Mutations in an antibody Fv against a CheY-like chemotaxis protein from Leeuwenhoekiella

Target sequence: MPETPTTLSVLAVDDNKLNLILLSQLLKLLGLSSDLAYSGAEAIEKAKFNDYQVIFMDIHMPEIDGFMATQEIRKYNQDVLIFALSADTTKPAIQKGLKSGMNAYLSKPITKDRLVAVLKEYLGDAIISLSA

Starting Fv, numbered sequentially along each chain: VH: EVQLVESGGGLIQPGGSLRLSCAASGFTSSFGSMSWVRQAPGKGLEWVSVILNLGSTKYADSVKGRFTISRDNSKNTLYLQMSSLRAEDTAVYYCARRKGIALAYWGQGTMVTVSS VL: DIQMTQSPFTLSASVGDRVTITCRASQSIDDFLNWYQQKPGKAPKLLIYATDILHSGVPSRFSGSESGTDFTLTISSLQPEDFATYYCQQYYRNPYTFGQGTKVEIK

Structure prediction before any mutation:
Amino acid sequence: MPETPTTLSVLAVDDNKLNLILLSQLLKLLGLSSDLAYSGAEAIEKAKFNDYQVIFMDIHMPEIDGFMATQEIRKYNQDVLIFALSADTTKPAIQKGLKSGMNAYLSKPITKDRLVAVLKEYLGDAIISLSA
Amino acid sequence: EVQLVESGGGLIQPGGSLRLSCAASGFTSSFGSMSWVRQAPGKGLEWVSVILNLGSTKYADSVKGRFTISRDNSKNTLYLQMSSLRAEDTAVYYCARRKGIALAYWGQGTMVTVSS
Amino acid sequence: DIQMTQSPFTLSASVGDRVTITCRASQSIDDFLNWYQQKPGKAPKLLIYATDILHSGVPSRFSGSESGTDFTLTISSLQPEDFATYYCQQYYRNPYTFGQGTKVEIK
């Protein structure tokens, strides 16, 4: 049987470079890499011209926040998985994320275990090659 | 405008095999999560199978080992290969596609009748 | 597997009535509860997702709420086009199970 691919087309979005470094390191522990975007506008542009399967979307960004970026991406891509990242885990914030088109709303700081759990739920066990 | 169209249903004897197709159009990605949901005459909706964004599959216990979900991304088409069919598999089979956390897109269904 | 139990199975009502349909999850599913409407001979249509968010084009007479593991669909003033069968579905964990359905009929 051919093995499931070990690569996943991922975009990580955060206006804070240190947050992107942390997330990239966690993804590398899972055998995954990502493209980076440092603003909502850059995220929209990259998502328009690339076929990402997963986007990790920071919420609080200047000018175009994660909710607005998600809404724009959903105008032309209903299938990409968009996971919010935010320190604000109040029910109204989570509901706003889901209404904008997000598939999950993850708390900051993201842990390896939480990252693994959400990827397995939406992509299946075999796509995350922890030992392959 | 997005559209899902099922085909391949019909009358088949128990033990027989049948392949359902679902043609998807108007979607910008061929990778979206897609599901089969069935409905026996006069009964409720029953989830049957899902193929996730990157090809992992899951099945209801009632169909494991008999049904195979697959997808041809180049044709934007979902398949359900059914074998060892039983009378209780008689149903309308719907193709559905996820938006966010819900099945927002549905086809009109194709009828499978398993009867001797 | 997460069991979804709907009640009532059948409900008779008149145009203008307030209609309430209940769906109980066998465990916590957070807000991951969807409602679908199905008319005879037609495919289901998404009505509400994430407990209380109306899908595009759904009239405001439809609303959703929750209390613990009990979820409620309400139609504030029933219209002729609302006579249909309603299904809840949890979307918290695979397999994404449906309730048995509630048929809303003309009294």
């Amino acid at each position: 049987m051919p093995e499931t691919p070990t690569t996943l087309s991922v975009l990580a979005v955060d206006d804070n470079k240190l947050n992107l470094i942390l997330l990239s390191q966690l993804l590398k522990l899972l055998g995954l890499s990502s493209d980076l975007a440092y603003s909502g506008a850059e995220a929209i542009e990259k998502a328009k011209f690339n076929d990402y399967q997963v986007i990790f979307m920071d919420i609080h960004m200047p000018e175009i926040d994660g909710f607005m970026a998600t809404q724009e991406i959903r105008k032309y891509n209903q299938d990409v998985l968009i996971f919010a990242l935010s320190a604000d885990t109040t029910k109204p914030a989570i509901q706003k994320g889901l209404k904008s088109g997000m598939n999950a709303y993850l708390s900051k700081p993201i842990t390896k275990d939480r990252l693994v759990a959400v990827l397995k739920e939406y992509l299946g066990d075999a796509i995350i090659s922890l030992s392959a | 405008e997005v559209q899902l169209v099922e085909s391949g249903g019909g009358l088949i004897q128990p033990g027989g095999s049948l392949r359902l197709s679902c043609a998807a159009s108007g979607f910008t990605s061929s990778f979206g999560s897609m599901s089969w949901v069935r409905q026996a005459p006069g009964k409720g909706l029953e989830w049957v199978s899902v193929i996730l964004n990157l090809g992992s599959t899951k099945y209801a216990d009632s169909v494991k080992g008999r049904f195979t979900i697959s997808r041809d991304n180049s044709k934007n088409t979902l398949y359900l290969q059914m074998s060892s069919l039983r009378a209780e598999d008689t149903a309308v089979y719907y193709c559905a596609r996820r938006k966010g956390i819900a099945l927002a897109y549905w086809g009109q269904g194709t009828m499978v009748t398993v009867s001797s | 597997d997460i069991q979804m139990t709907q009640s009532p199975f059948t409900l008779s009502a008149s145009v203008g009535d307030r209609v309430t349909i209940t769906c109980r999850a066998s465990q916590s599913i957070d807000d991951f509860l969807n409602w679908y409407q199905q008319k005879p001979g037609k495919a289901p249509k998404l009505l509400i997702y994430a407990t209380d968010i109306l899908h595009s084009g759904v009239p405001s007479r439809f609303s959703g709420s929750e209390s613990g593991t009990d979820f409620t669909l309400t139609i504030s003033s029933l219209q002729p086009e609302d006579f249909a069968t309603y299904y809840c579905q949890q979307y918290y964990r695979n397999p994404y199970t449906f309730g048995q359905g509630t048929k809303v009929e003309i009294k």

All structures and changes in binding described here were predicted, and none was measured.

Mutant 1. Binding to the target was modelled for VH G100Q, and the result was a gain over the starting design. The CDR-H3 glycine had offered only a backbone hydrogen bond to target N103. Glutamine kept that bond, packed against target G101 and M102, and hydrogen-bonded to the backbone of target L98 and M102. Its amide probably suited the exposed backbone where a helix gives way to a loop. This mutant became the template.

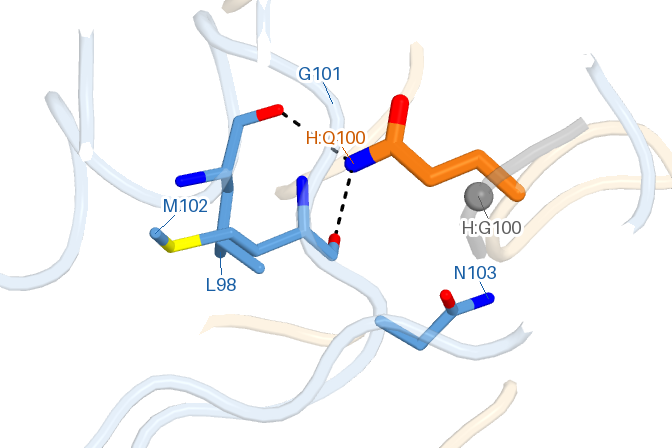
VH G100Q beside target L98, G101, M102 and N103, with the old residue in gray, the new one in orange and the target's residues in blue. Throughout, dashed lines are the polar contacts of just the one model drawn; a bond that most other predictions lack is treated as absent in the text.

Mutant 2. VH F31V with VH L52V was predicted, relative to the template, to be very detrimental to binding. In CDR-H1, F31 had grazed target Q53, whereas valine made no lasting contact. In CDR-H2, V52 still lay against target L123, as leucine had. Shortening both hydrophobic side chains may have loosened the packing, but their effects could not be separated. The template was kept.

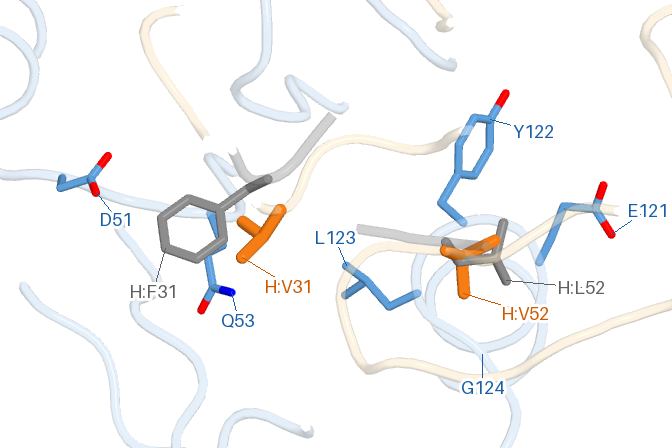
VH F31V and L52V, with target Q53, Y122, L123 and G124.

Mutant 3. VH N53P with VH S56D, both in CDR-H2, likely favored complex formation. N53 had only brushed target D79, L81, Y122 and L123, while proline settled against L123. S56 had rested on target G124, and aspartate added hydrogen bonds to the backbone of target D125 and A126, despite the nearby negative charge of D125. A carboxylate suits exposed backbone NH groups, and proline may have stiffened the loop. VH F31 also came to pack against target Q53 and L81. Both mutations entered the template, with the credit undivided.

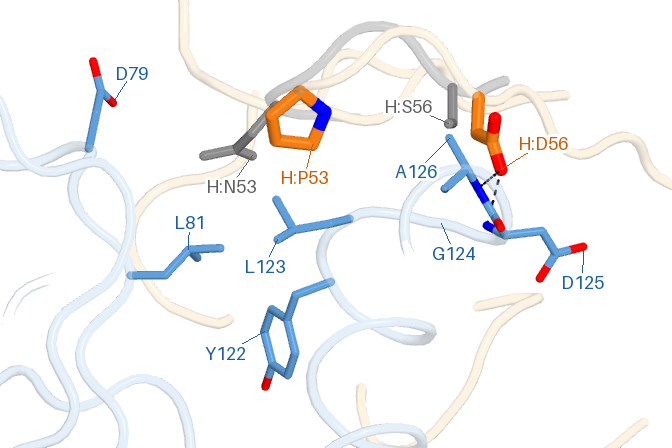
VH N53P and S56D, with target D79, L81 and L123 through A126.

Mutant 4. For VH R97L, the computed result was a large loss of binding relative to the template. The CDR-H3 arginine had formed a salt bridge with D79, in a target loop, and leucine held no stable contact with the target. New contacts from CDR-H2 evidently did not make up for the missing charge pair. R97 was retained.

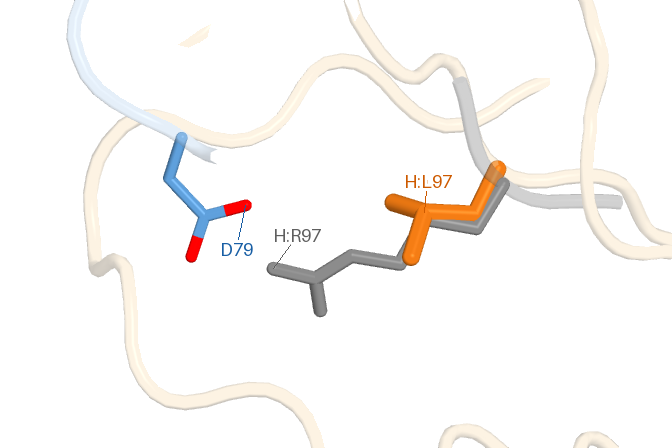
VH R97L and target D79.

Mutant 5. VH D56E was likely neutral for binding the target. Like aspartate, glutamate lay against target G124 and hydrogen-bonded to the backbone of target D125, although the bond to target A126 was gone. The site appeared to accept a carboxylate at either length. D56 stayed in the template.

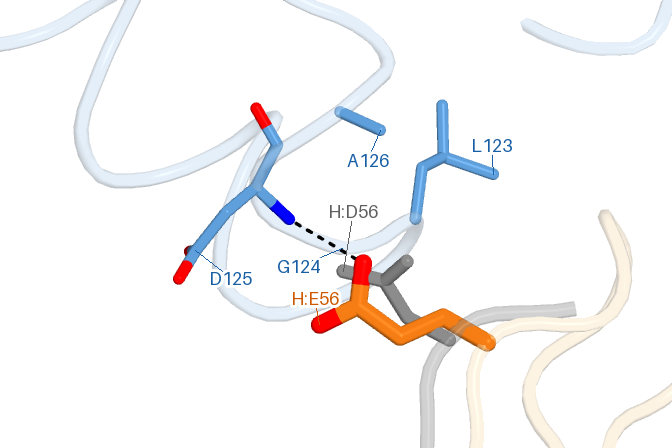
VH D56E, with target G124, D125 and A126.

Mutant 6. VH K99N was predicted to strongly disfavor complex formation. Lysine and asparagine alike only skimmed target Q78, so direct contact did not explain the result. The neighboring VH Q100, however, lost its hydrogen bonds to the backbone of target L98 and M102 and turned toward target R74 and Q78. K99 may have helped hold CDR-H3 in position, or supplied a useful charge near target D79. It was retained.

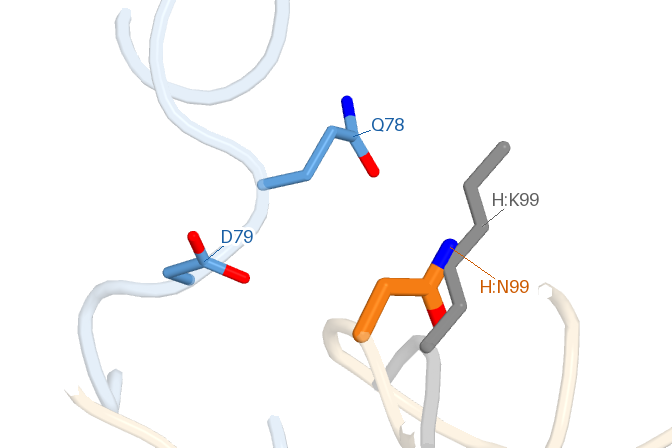
VH K99N, with target Q78 and D79.

Mutant 7. Binding was modelled for VH L54V with VL N94Y, and the result fell far below the template. VH L54 had sat against target P5, L8 and L123, and VL N94, in CDR-L3, had hydrogen-bonded to target E121 through both backbone and side chain. The mutant could not be placed reliably on the target, so its contacts were unknown. Reduced hydrophobic reach, a bulky ring at a polar site, or both could have been responsible. Neither mutation was kept.

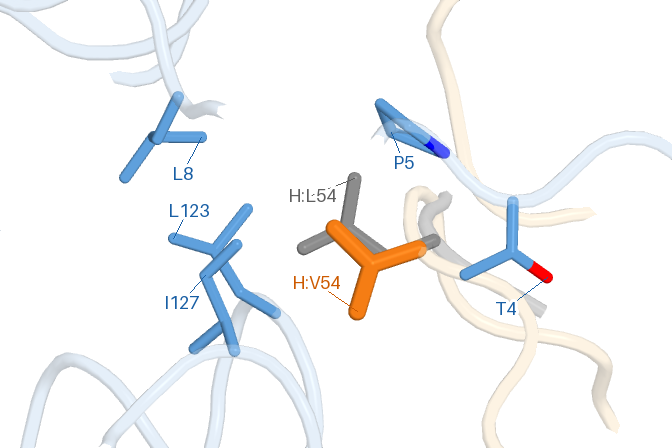
VH L54V, with target P5, L8, L123 and I127.

Mutant 8. VH R97N was likely very detrimental to binding, relative to the template. The salt bridge to target D79 disappeared, and asparagine found no lasting partner. VH K99 paired with D79 instead, without rescuing the mutant. Since both a hydrophobic and a neutral polar replacement had fared badly, position 97 appeared to need the reach and positive charge of arginine. The template stood.

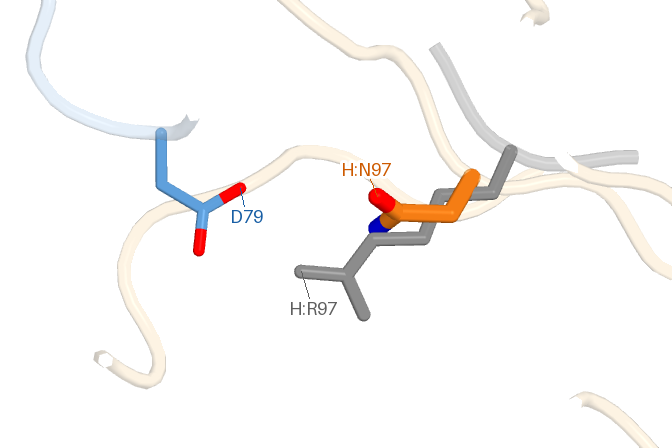
VH R97N and target D79.

Mutant 9. VL F32M with VL N94V was expected to strongly disfavor complex formation. In CDR-L1, F32 had packed against target L98, whereas methionine only grazed target Y122. Valine at VL 94 gave up the hydrogen bonds to target E121 and scarcely reached it. Losing a polar partner for that glutamate was a plausible cause, but N94 was never changed alone. Both mutations were dropped.

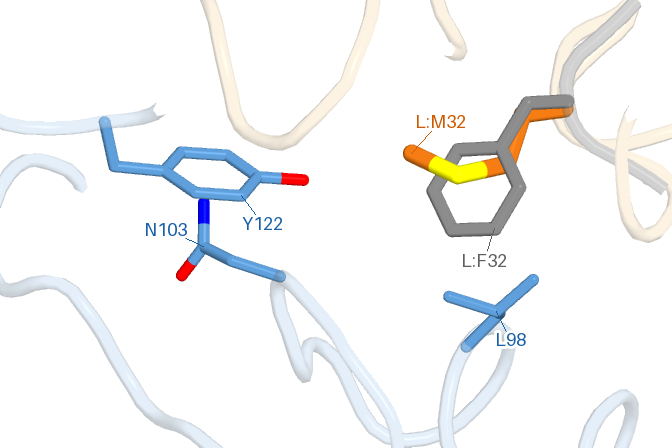
VL F32M, with target L98, N103 and Y122.

Mutant 10. For VL D52S, the predicted result was a gain in binding over the template. At this CDR-L2 position, aspartate and serine both hydrogen-bonded to Q95 on a target helix. The difference lay at VL D31, which gained a hydrogen bond to Q95. A small neutral hydroxyl may have let the two residues share the glutamine without bringing like charges together. This mutant became the template.

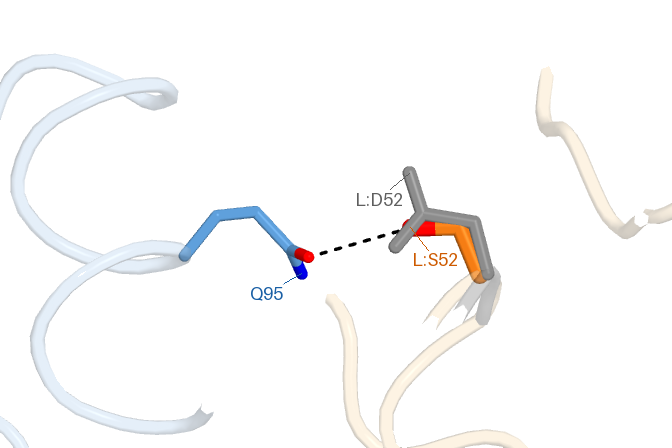
VL D52S and target Q95.

Mutant 11. VH L54D was predicted to be highly detrimental to binding the target. Leucine had packed against target L123 and I127. Aspartate still touched both and added hydrogen bonds to the target backbone at L123 and D125 through I127, while VH D56 lost its bond to target A126. The extra bonds probably could not repay the cost of putting a charge against hydrophobic residues, close to the acidic VH D56 and target D125. L54 was retained.

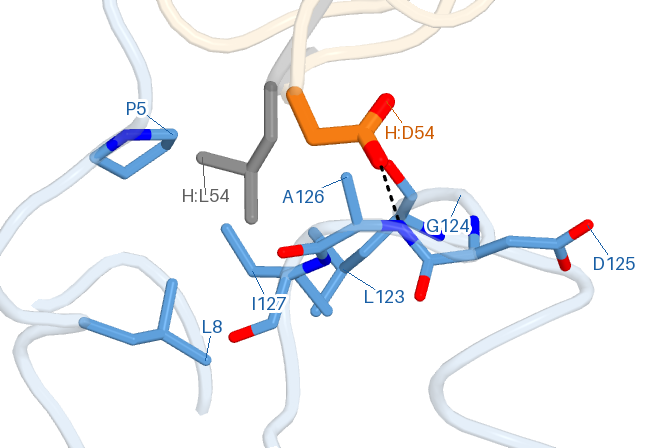
VH L54D, with target L8 and L123 through I127.

Mutant 12. VL F32L likely left complex formation unaffected. In this template, F32 made only glancing contact with target L98, N103 and A104, and leucine brushed L98 alone. The hydrogen bond from VL D31 to target Q95 was lost without evident cost, which cautioned against crediting it for the gain in mutant 10. The aromatic ring seemed dispensable, but the template kept F32.

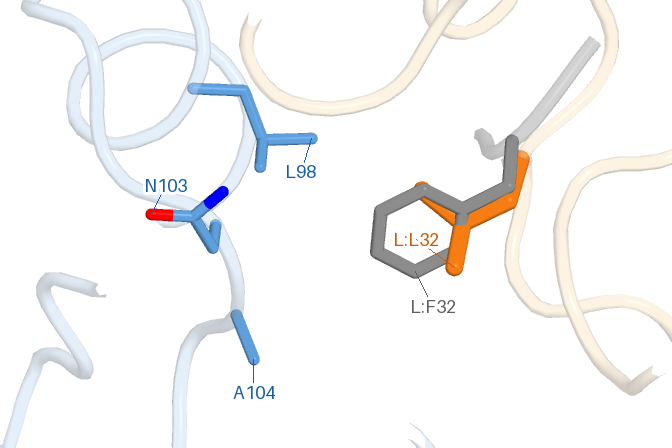
VL F32L, with target L98, N103 and A104.

Mutant 13. Binding was modelled for VH F31D with VH L54F, and the result was a loss relative to the template. F31 had covered target Q53, L81 and L123, whereas aspartate made no persistent contact. Phenylalanine at VH 54 kept the leucine's contacts with target L123 and I127 and extended to target P5 and L8. The lost packing at position 31 seemed the likelier cause, although neither mutation was tested alone. Neither was carried forward.

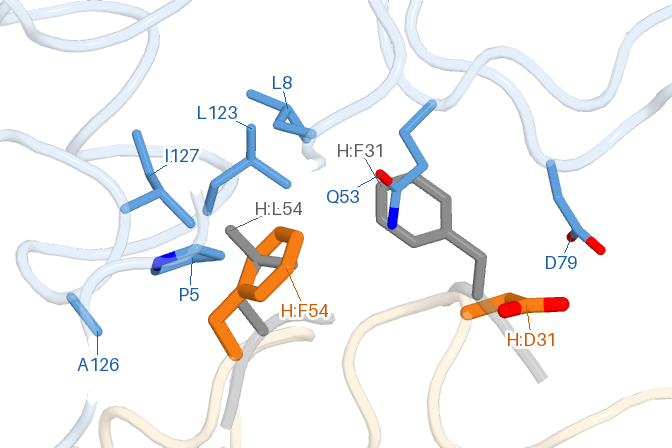
VH F31D and L54F, with target P5, L8, Q53, L123 and I127.

Mutant 14. VH D56K was likely very detrimental to binding, relative to the template. Lysine still lay against target G124 but lost the hydrogen bonds to the backbone of target D125 and A126, and it formed no salt bridge with D125. Given that glutamate had been tolerated, accepting hydrogen bonds from the backbone appeared to matter more than complementing the nearby charge. D56 was retained.

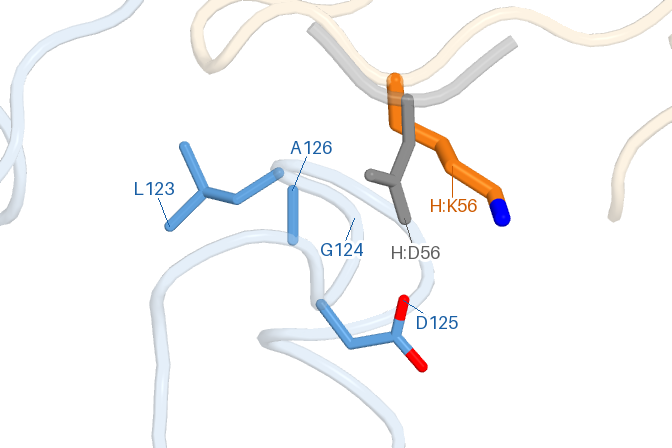
VH D56K, with target G124, D125 and A126.

Mutant 15. VH I101W was computed to strongly disfavor complex formation. Tryptophan kept the isoleucine's packing against target L98 and N103 and added a hydrogen bond to the backbone of target M102. However, the adjacent VH Q100 lost its packing on M102 and its bonds to the L98 and M102 backbone. The large ring had probably crowded the glutamine out of its site. The template was unchanged.

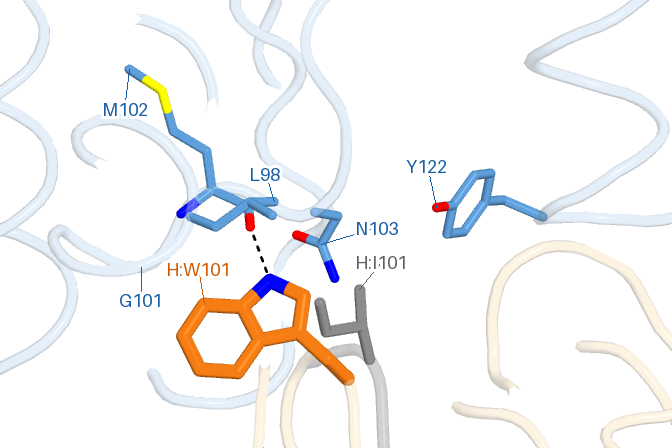
VH I101W, with target L98, G101, M102 and N103.

The best design overall was mutant 10, carrying VH N53P, S56D and G100Q and VL D52S. It was predicted to bind far better than the starting Fv, and its interface was modelled with confidence.

Final sequence: VH: EVQLVESGGGLIQPGGSLRLSCAASGFTSSFGSMSWVRQAPGKGLEWVSVILPLGDTKYADSVKGRFTISRDNSKNTLYLQMSSLRAEDTAVYYCARRKQIALAYWGQGTMVTVSS VL: DIQMTQSPFTLSASVGDRVTITCRASQSIDDFLNWYQQKPGKAPKLLIYATSILHSGVPSRFSGSESGTDFTLTISSLQPEDFATYYCQQYYRNPYTFGQGTKVEIK

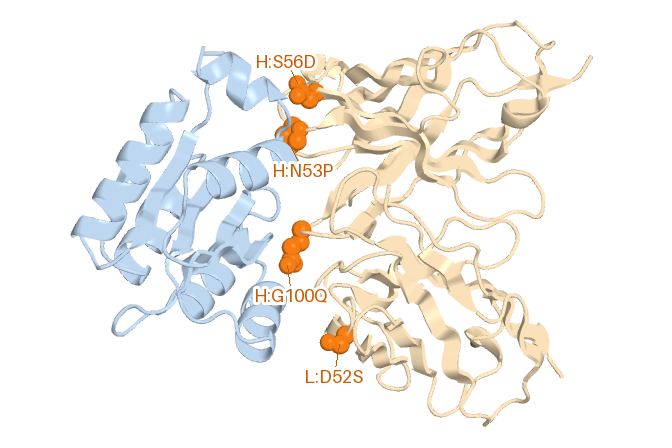
The whole final complex, with the target in pale blue, the Fv in pale orange and the side chains that differ from the start as orange spheres.

The predictions favored a binder that engaged the target's exposed backbone in two places: glutamine at VH 100 for target L98 to N103, and aspartate or glutamate at VH 56 around target D125. They also favored arginine at VH 97 opposite target D79, lysine at VH 99 and isoleucine at VH 101. The hydrophobic surface around target L81, L123 and I127 was best served by VH F31, L52, P53 and L54, though only position 54 was varied alone. On the light chain, serine was preferred to aspartate at VL 52 beside target Q95, and VL 32 accepted phenylalanine or leucine. In the final model, VL R93, N94 and Y96 held target E121, and VL D31 and E66 paired with target K91, but these contacts were not tested individually.

The predictions argued against leucine or asparagine at VH 97, asparagine at VH 99, aspartate at VH 54, lysine at VH 56 and tryptophan at VH 101. Paired mutations that shrank the hydrophobic VH side chains or replaced VL N94 also fared poorly. Added contacts did not ensure a predicted gain when they buried a charge or displaced a well-placed neighbor.